# Mutating a minibinder against a bacterial cupin

The binder covered a surface made mostly of loops, bordered by a stretch of helix and some strand residues, on a bacterial cupin type-2 domain-containing protein. This patch offered exposed backbone, several charged side chains and a little hydrophobic surface.

Target sequence: MRAADAAPRTKPSNYPEPFASRMTGREKRALGDVFGLRNFGVNQTRLAPGAISALRHHHTKQDEFIYILQGHPTLLTDEGATALAPGMCAGFVAGSGNGHQLMNQTEDDVVYLEVGDRTPGDEGHYPDDDLQAVMRDGAWVFMHKDGTPYPSTKTP

Starting 80-residue minibinder: GPERKSLFINFANEKEMEAVIKALGLDINFDAEEEDEDAPITPVVIKREGGPPLVRFRGIEENREEALKEILKLQRELRR

Folding the sequences together gives this model.
Amino acid sequence: MRAADAAPRTKPSNYPEPFASRMTGREKRALGDVFGLRNFGVNQTRLAPGAISALRHHHTKQDEFIYILQGHPTLLTDEGATALAPGMCAGFVAGSGNGHQLMNQTEDDVVYLEVGDRTPGDEGHYPDDDLQAVMRDGAWVFMHKDGTPYPSTKTP
Amino acid sequence: GPERKSLFINFANEKEMEAVIKALGLDINFDAEEEDEDAPITPVVIKREGGPPLVRFRGIEENREEALKEILKLQRELRR
Repeated sequence: MRAADAAPRTKPSNYPEPFASRMTGREKRALGDVFGLRNFGVNQTRLAPGAISALRHHHTKQDEFIYILQGHPTLLTDEGATALAPGMCAGFVAGSGNGHQLMNQTEDDVVYLEVGDRTPGDEGHYPDDDLQAVMRDGAWVFMHKDGTPYPSTKTP
Repeated sequence: GPERKSLFINFANEKEMEAVIKALGLDINFDAEEEDEDAPITPVVIKREGGPPLVRFRGIEENREEALKEILKLQRELRR
């Protein structure tokens, strides 16, 4: 199939507010899910001018890989900001602690492929925000760094 | 290329945008029809329906990396 024929995700973000609104201008196509892949996710993601891939983050158990298809995003890591171009790629080893994020700071759309594994028991950590995430009962639970839940956490 | 002439920043909200612009010693330029090509940084709010404030910084070709680094630092401090 063509990637453009996969419907974009209707929910723009799983983050609680105020973080969800910061994801404006990001559009994800969950290509791996179209084919029923279980062990890793594959997304083709478009970033409009000013949009970000995610809050800057790292995973404890899940590897990530990105490949730039179009545009000139900025990759922000613990080492600083790096300009990327089509054909460039990057990988982020689980457990490294290296916070990473793509940003489109240009007037043209950015398109990239994202691959992430689905190793169970993963956690997401966000160096720049009062946020962390743990996988519980097949869903991400978002909380403050002190462990108190955000309002978007559903009550039983 | 053309991407070097402008820097586009989504701010989390208007309070963050105003705080960052103020900290940089700049004025916000609404509905700019003409740009001052001699100004090193010229913030223009891009009007859109919904979403957080989007700002284009023009006139920054020589200062782009320095401006970006300072904006990211300020955003990080304000978001903590």

The binder's first strand ran beside target Q105, its second helix reached target L76 and D128, and one of its loops approached target T24. All structures and outcomes were computed rather than measured, so a variant's rank reflects only how favorably its interface was predicted. Each variant was made from the working design, the best one up to that point.

## F8P

Binder F8, in the first strand, lay against target P49, Q105, T106 and E107 and shared a backbone hydrogen bond with Q105. The proline variant ranked far worse and could not be placed reliably on the target. Proline lacks an amide hydrogen and fits strands poorly, so it may have disrupted the backbone pairing.

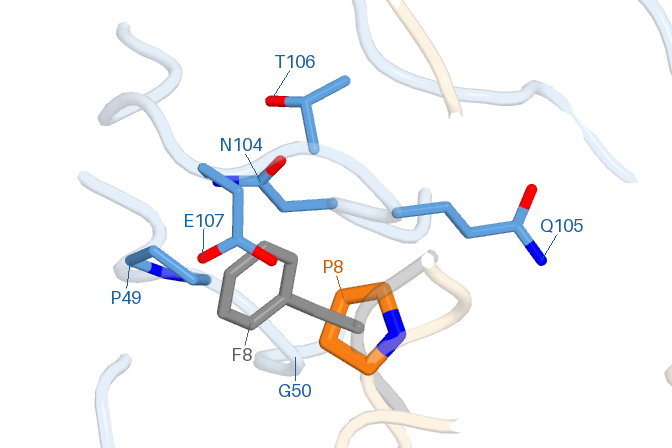
Binder F8P near target P49 and Q105 to E107, with the old side chain gray, the new one orange and target residues blue. Throughout, dashed lines are the polar contacts of just the one model drawn; a bond that most other predictions lack is treated as absent in the text.

## K15A

K15, in the binder's first helix, made no lasting contact with the target. Alanine ranked about the same. It made no steady contact either, as expected outside the interface.

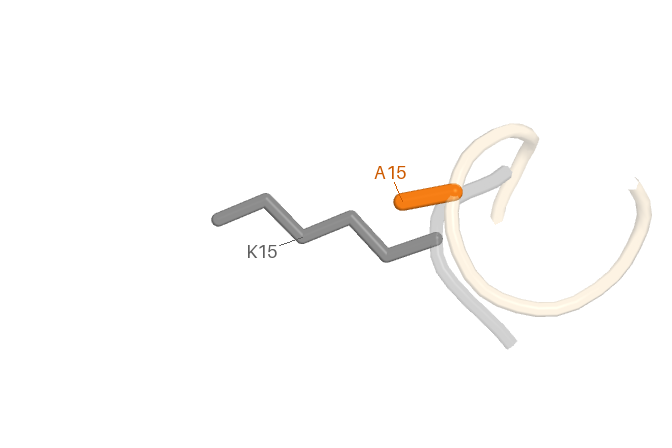
Binder K15A, with no target residue near enough to draw.

## N10H and L72M

Binder N10, in the first strand, touched target G50 and hydrogen-bonded to its backbone, while binder L72, in the second helix, met target L76 and M103. Together the mutations ranked far worse. No dependable binding mode emerged. Either a lost hydrogen bond or altered hydrophobic packing could have been responsible.

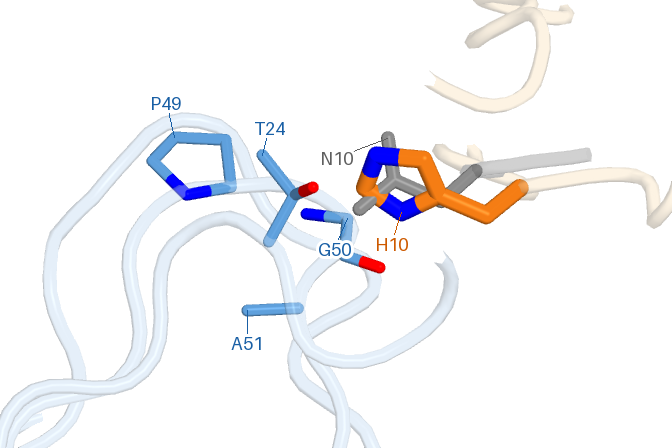
Binder N10H beside target T24, P49, G50 and A51.

## R76A

Binder R76, in the second helix, formed a salt bridge with target D128 but also sat near the positive target R56. Trimming it to alanine left the rank essentially unchanged. A76 had no steady partner, binder P52 shifted from target T24 to S21 and R22, and binder R56 gained a salt bridge to target E107. The gains and the relieved repulsion may have offset the lost attraction.

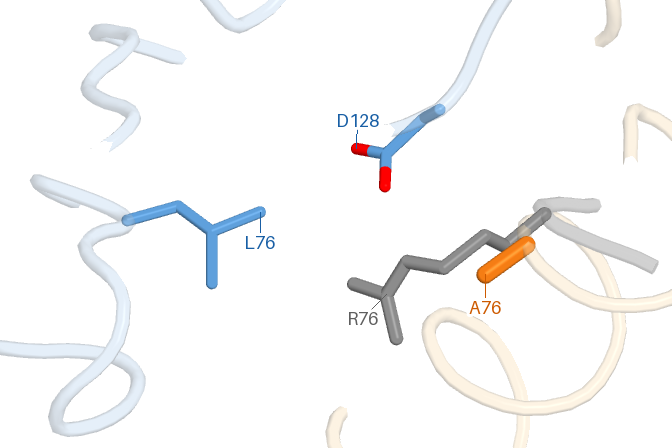
Binder R76A with target L76 and D128.

## R79H

Near the end of the second helix, binder R79 rested against target R22 despite their like charges. Histidine ranked worse, and the binder's position became uncertain. Arginine's reach or charge may have been useful, though its contacts did not show how.

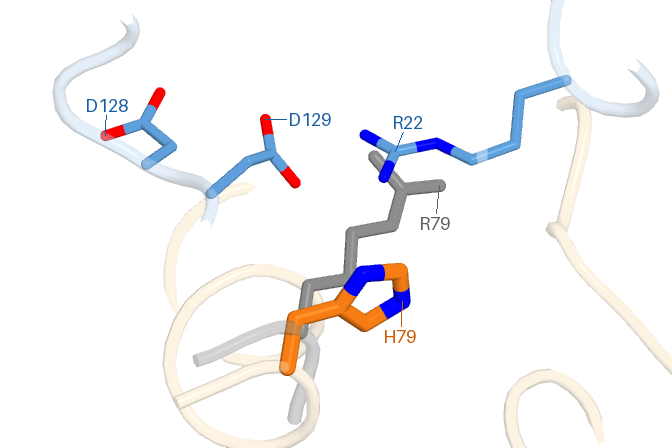
Binder R79H, laid onto the earlier design's pose, near target R22, D128 and D129.

## F8A

This mutation removed the ring of binder F8 from its place against target P49 and Q105 to E107. The result ranked far worse, with no trustworthy placement. Alanine can still make backbone hydrogen bonds, which suggested that side-chain bulk mattered here.

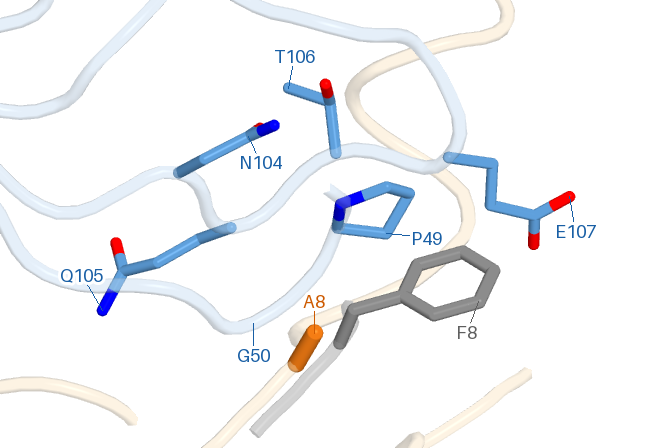
Binder F8A facing target P49 and Q105 to E107.

## L72F and R76E

Binder L72 contacted target L76 and M103, and binder R76 paired with target D128. The double mutation ranked far worse and left the complex poorly defined. Phenylalanine might have crowded the patch, or glutamate might have repelled D128, but the effects could not be separated.

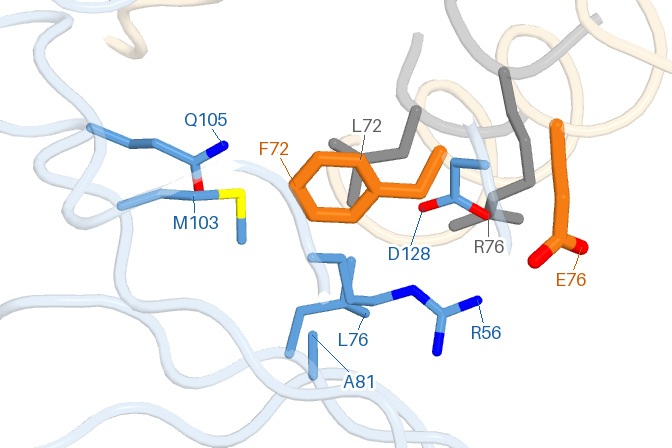
Binder L72F and R76E among target R56, L76, M103 and D128.

## R79M

Methionine replaced binder R79, the neighbor of target R22. This variant ranked worse, without a reliable docking arrangement. A long, neutral side chain apparently could not stand in for arginine.

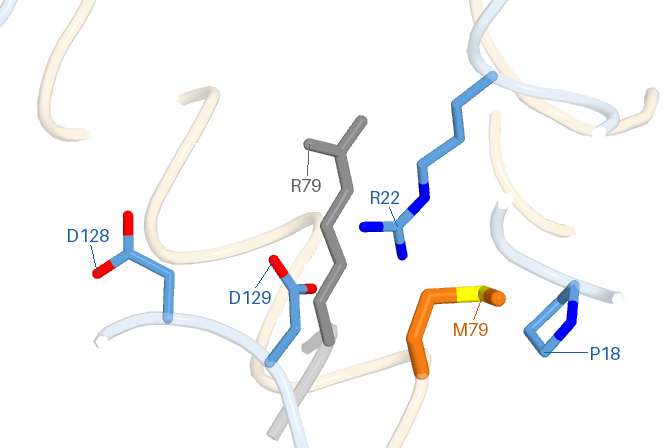
Binder R79M near target P18, R22, D128 and D129.

## E3P

Binder E3, in the N-terminal loop, had no consistent target partner. With proline there, the design ranked much as before. P3 also stayed free, and the salt bridge from binder R76 to target D128 disappeared, again suggesting that it was dispensable.

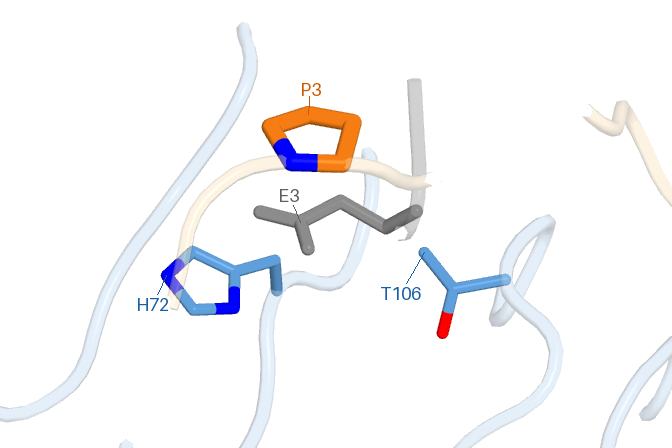
Binder E3P with target H72 and T106.

## L72K

Binder L72, which lay against target L76 and M103, was changed alone to lysine. The variant ranked worse, and its placement was unresolved. A charged group probably suited these hydrophobic neighbors poorly.

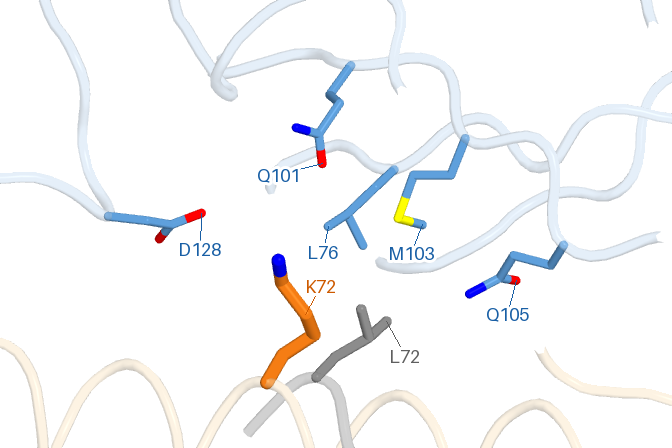
Binder L72K beside target L76, M103 and Q105.

## G51A

Binder G51, in a loop, only grazed target T24. Alanine ranked far better, and this variant replaced the starting sequence as the working design.

A51 settled against target T24, as did binder R48. Binder P52 traded target T24 for S21, and binder S6 gained a hydrogen bond to target E107. Packing was lost between binder N10 and target G50, and between binder R76 and target D128. The added methyl group plausibly filled a small gap while restraining a flexible loop.

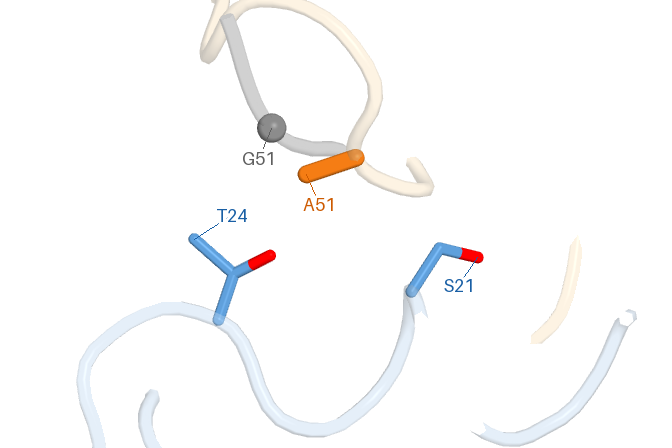
Binder G51A next to target S21 and T24.

## A51Q

Binder A51, now seated on target T24, was enlarged to glutamine. That ranked far worse. Q51 still touched T24, but binder S6, R48 and L54 lost interactions with target E107, T24 and G50, respectively. The longer side chain may have propped the surfaces apart.

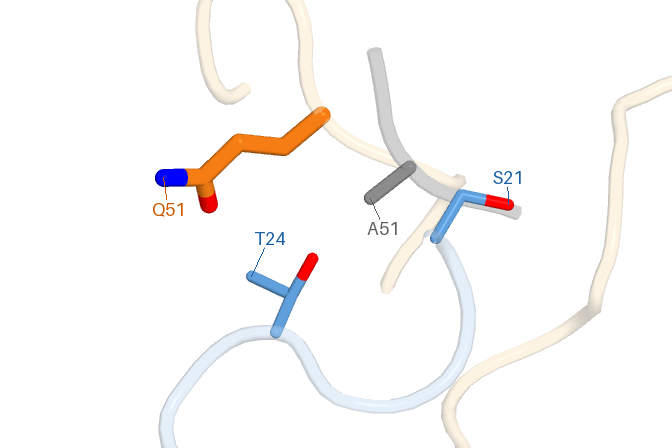
Binder A51Q next to target S21 and T24.

## R79E

Binder R79 remained close to the positive target R22, and glutamate reversed its charge. The reversal ranked far worse and gave no convincing complex. Repulsion from nearby target D128 may have outweighed any attraction to R22. A preference for positive charge would also fit the histidine and methionine results.

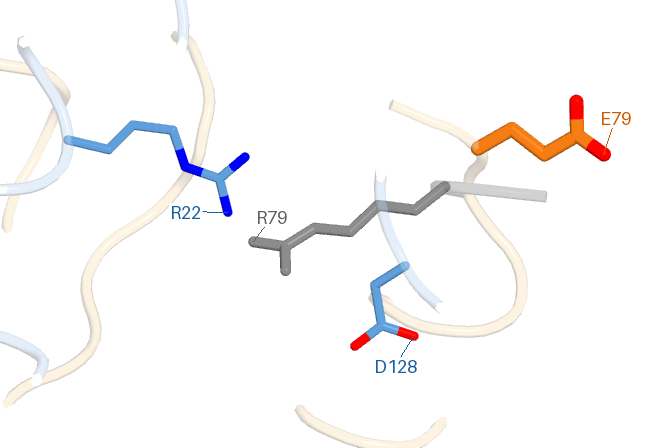
Binder R79E, laid onto the earlier design's pose, near target R22 and D128.

## P52S

The binder's loop residue P52 leaned on target S21 and R22. Serine ranked better and joined A51 in the working design. It kept the R22 contact and hydrogen-bonded to the backbone of S21 through both its own backbone and its side chain. The amide hydrogen and hydroxyl, both absent from proline, likely made this possible.

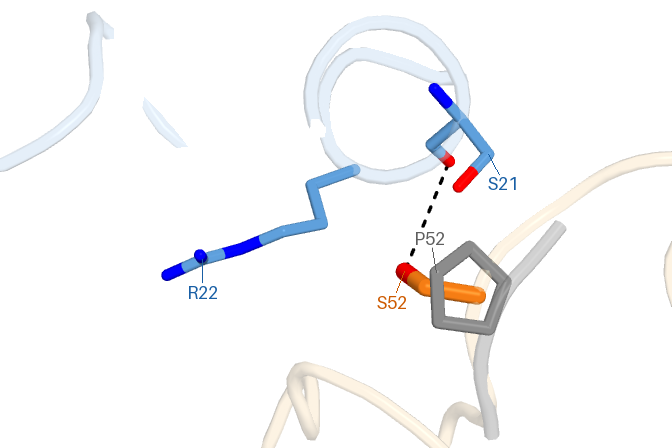
Binder P52S against target S21 and R22.

## F8I and S52P

Isoleucine replaced binder F8, which contacted target P49 and Q105 to E107, while binder S52, hydrogen-bonded to target S21, reverted to proline. The pair ranked better and was carried forward.

I8 kept the backbone bond to target Q105 and packed against Q105 and E107, while P52 returned to leaning on target S21 and R22. Binder E3, N10 and R56 gained packing with target H72, I52 and E107, respectively. Binder N10 lost a hydrogen bond to target R22, and binder R48 and L72 lost packing with target T24 and M103.

This design differed from the earlier G51A variant only by F8I, so isoleucine was the better residue alongside P52. Its branched side chain favors strands and may have steadied the pairing. Whether the reversion itself helped remained unknown, because I8 was never combined with S52.

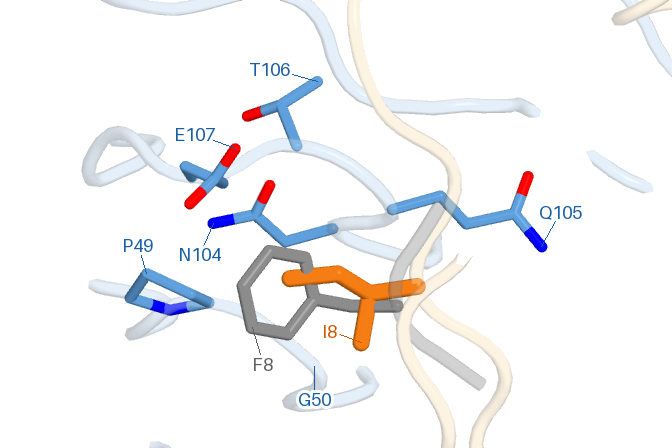
Binder F8I facing target P49 and Q105 to E107.

## G50S

The binder's own G50, in the loop beside A51, brushed target S21. Serine there ranked far worse. It only skimmed target S21 and T24, while binder N10 lost contact with target I52 and binder R48 lost its hydrogen bond to the backbone of target T24. The loop may have needed a backbone shape that glycine adopts most easily.

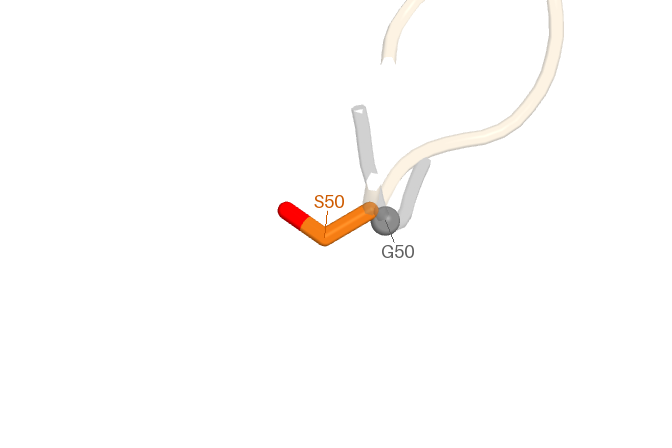
Binder G50S, with no target residue near enough to draw.

## What this target wants from a binder

The best design carried F8I and G51A. It ranked far better than the start, and its interface was predicted with confidence.

Final sequence: GPERKSLIINFANEKEMEAVIKALGLDINFDAEEEDEDAPITPVVIKREGAPPLVRFRGIEENREEALKEILKLQRELRR

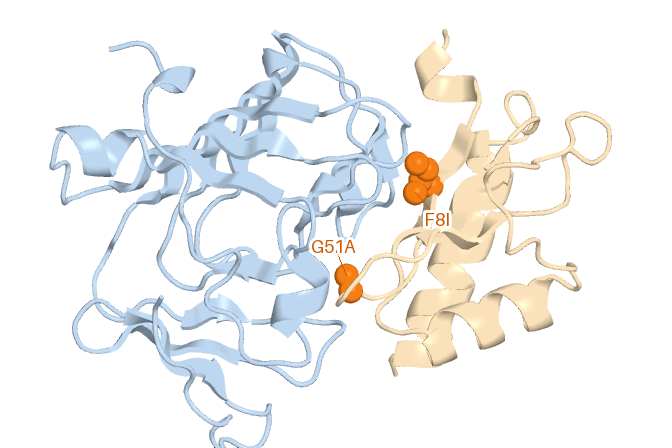
The final complex, with the target pale blue, the binder pale orange and the side chains changed by F8I and G51A as orange spheres.

The predictions favored a binder strand paired with the backbone of target Q105, with a substantial hydrophobic residue at position 8, isoleucine being the best tried. Around it, binder S6, R56 and R58 engaged target E107, and binder N10 hydrogen-bonded to target G50, although none of these was mutated alone.

In the binder loop facing target S21 to T24, they favored glycine at 50 and alanine at 51, with proline or serine workable at 52. On the binder's second helix, they preferred leucine at 72 against target L76 and arginine at 79, whereas R76 could give way to alanine.

For predicted binding, the binder changes to avoid were proline or alanine at 8, serine at 50, a long side chain such as glutamine at 51, lysine at 72, and loss of the positive charge at 79.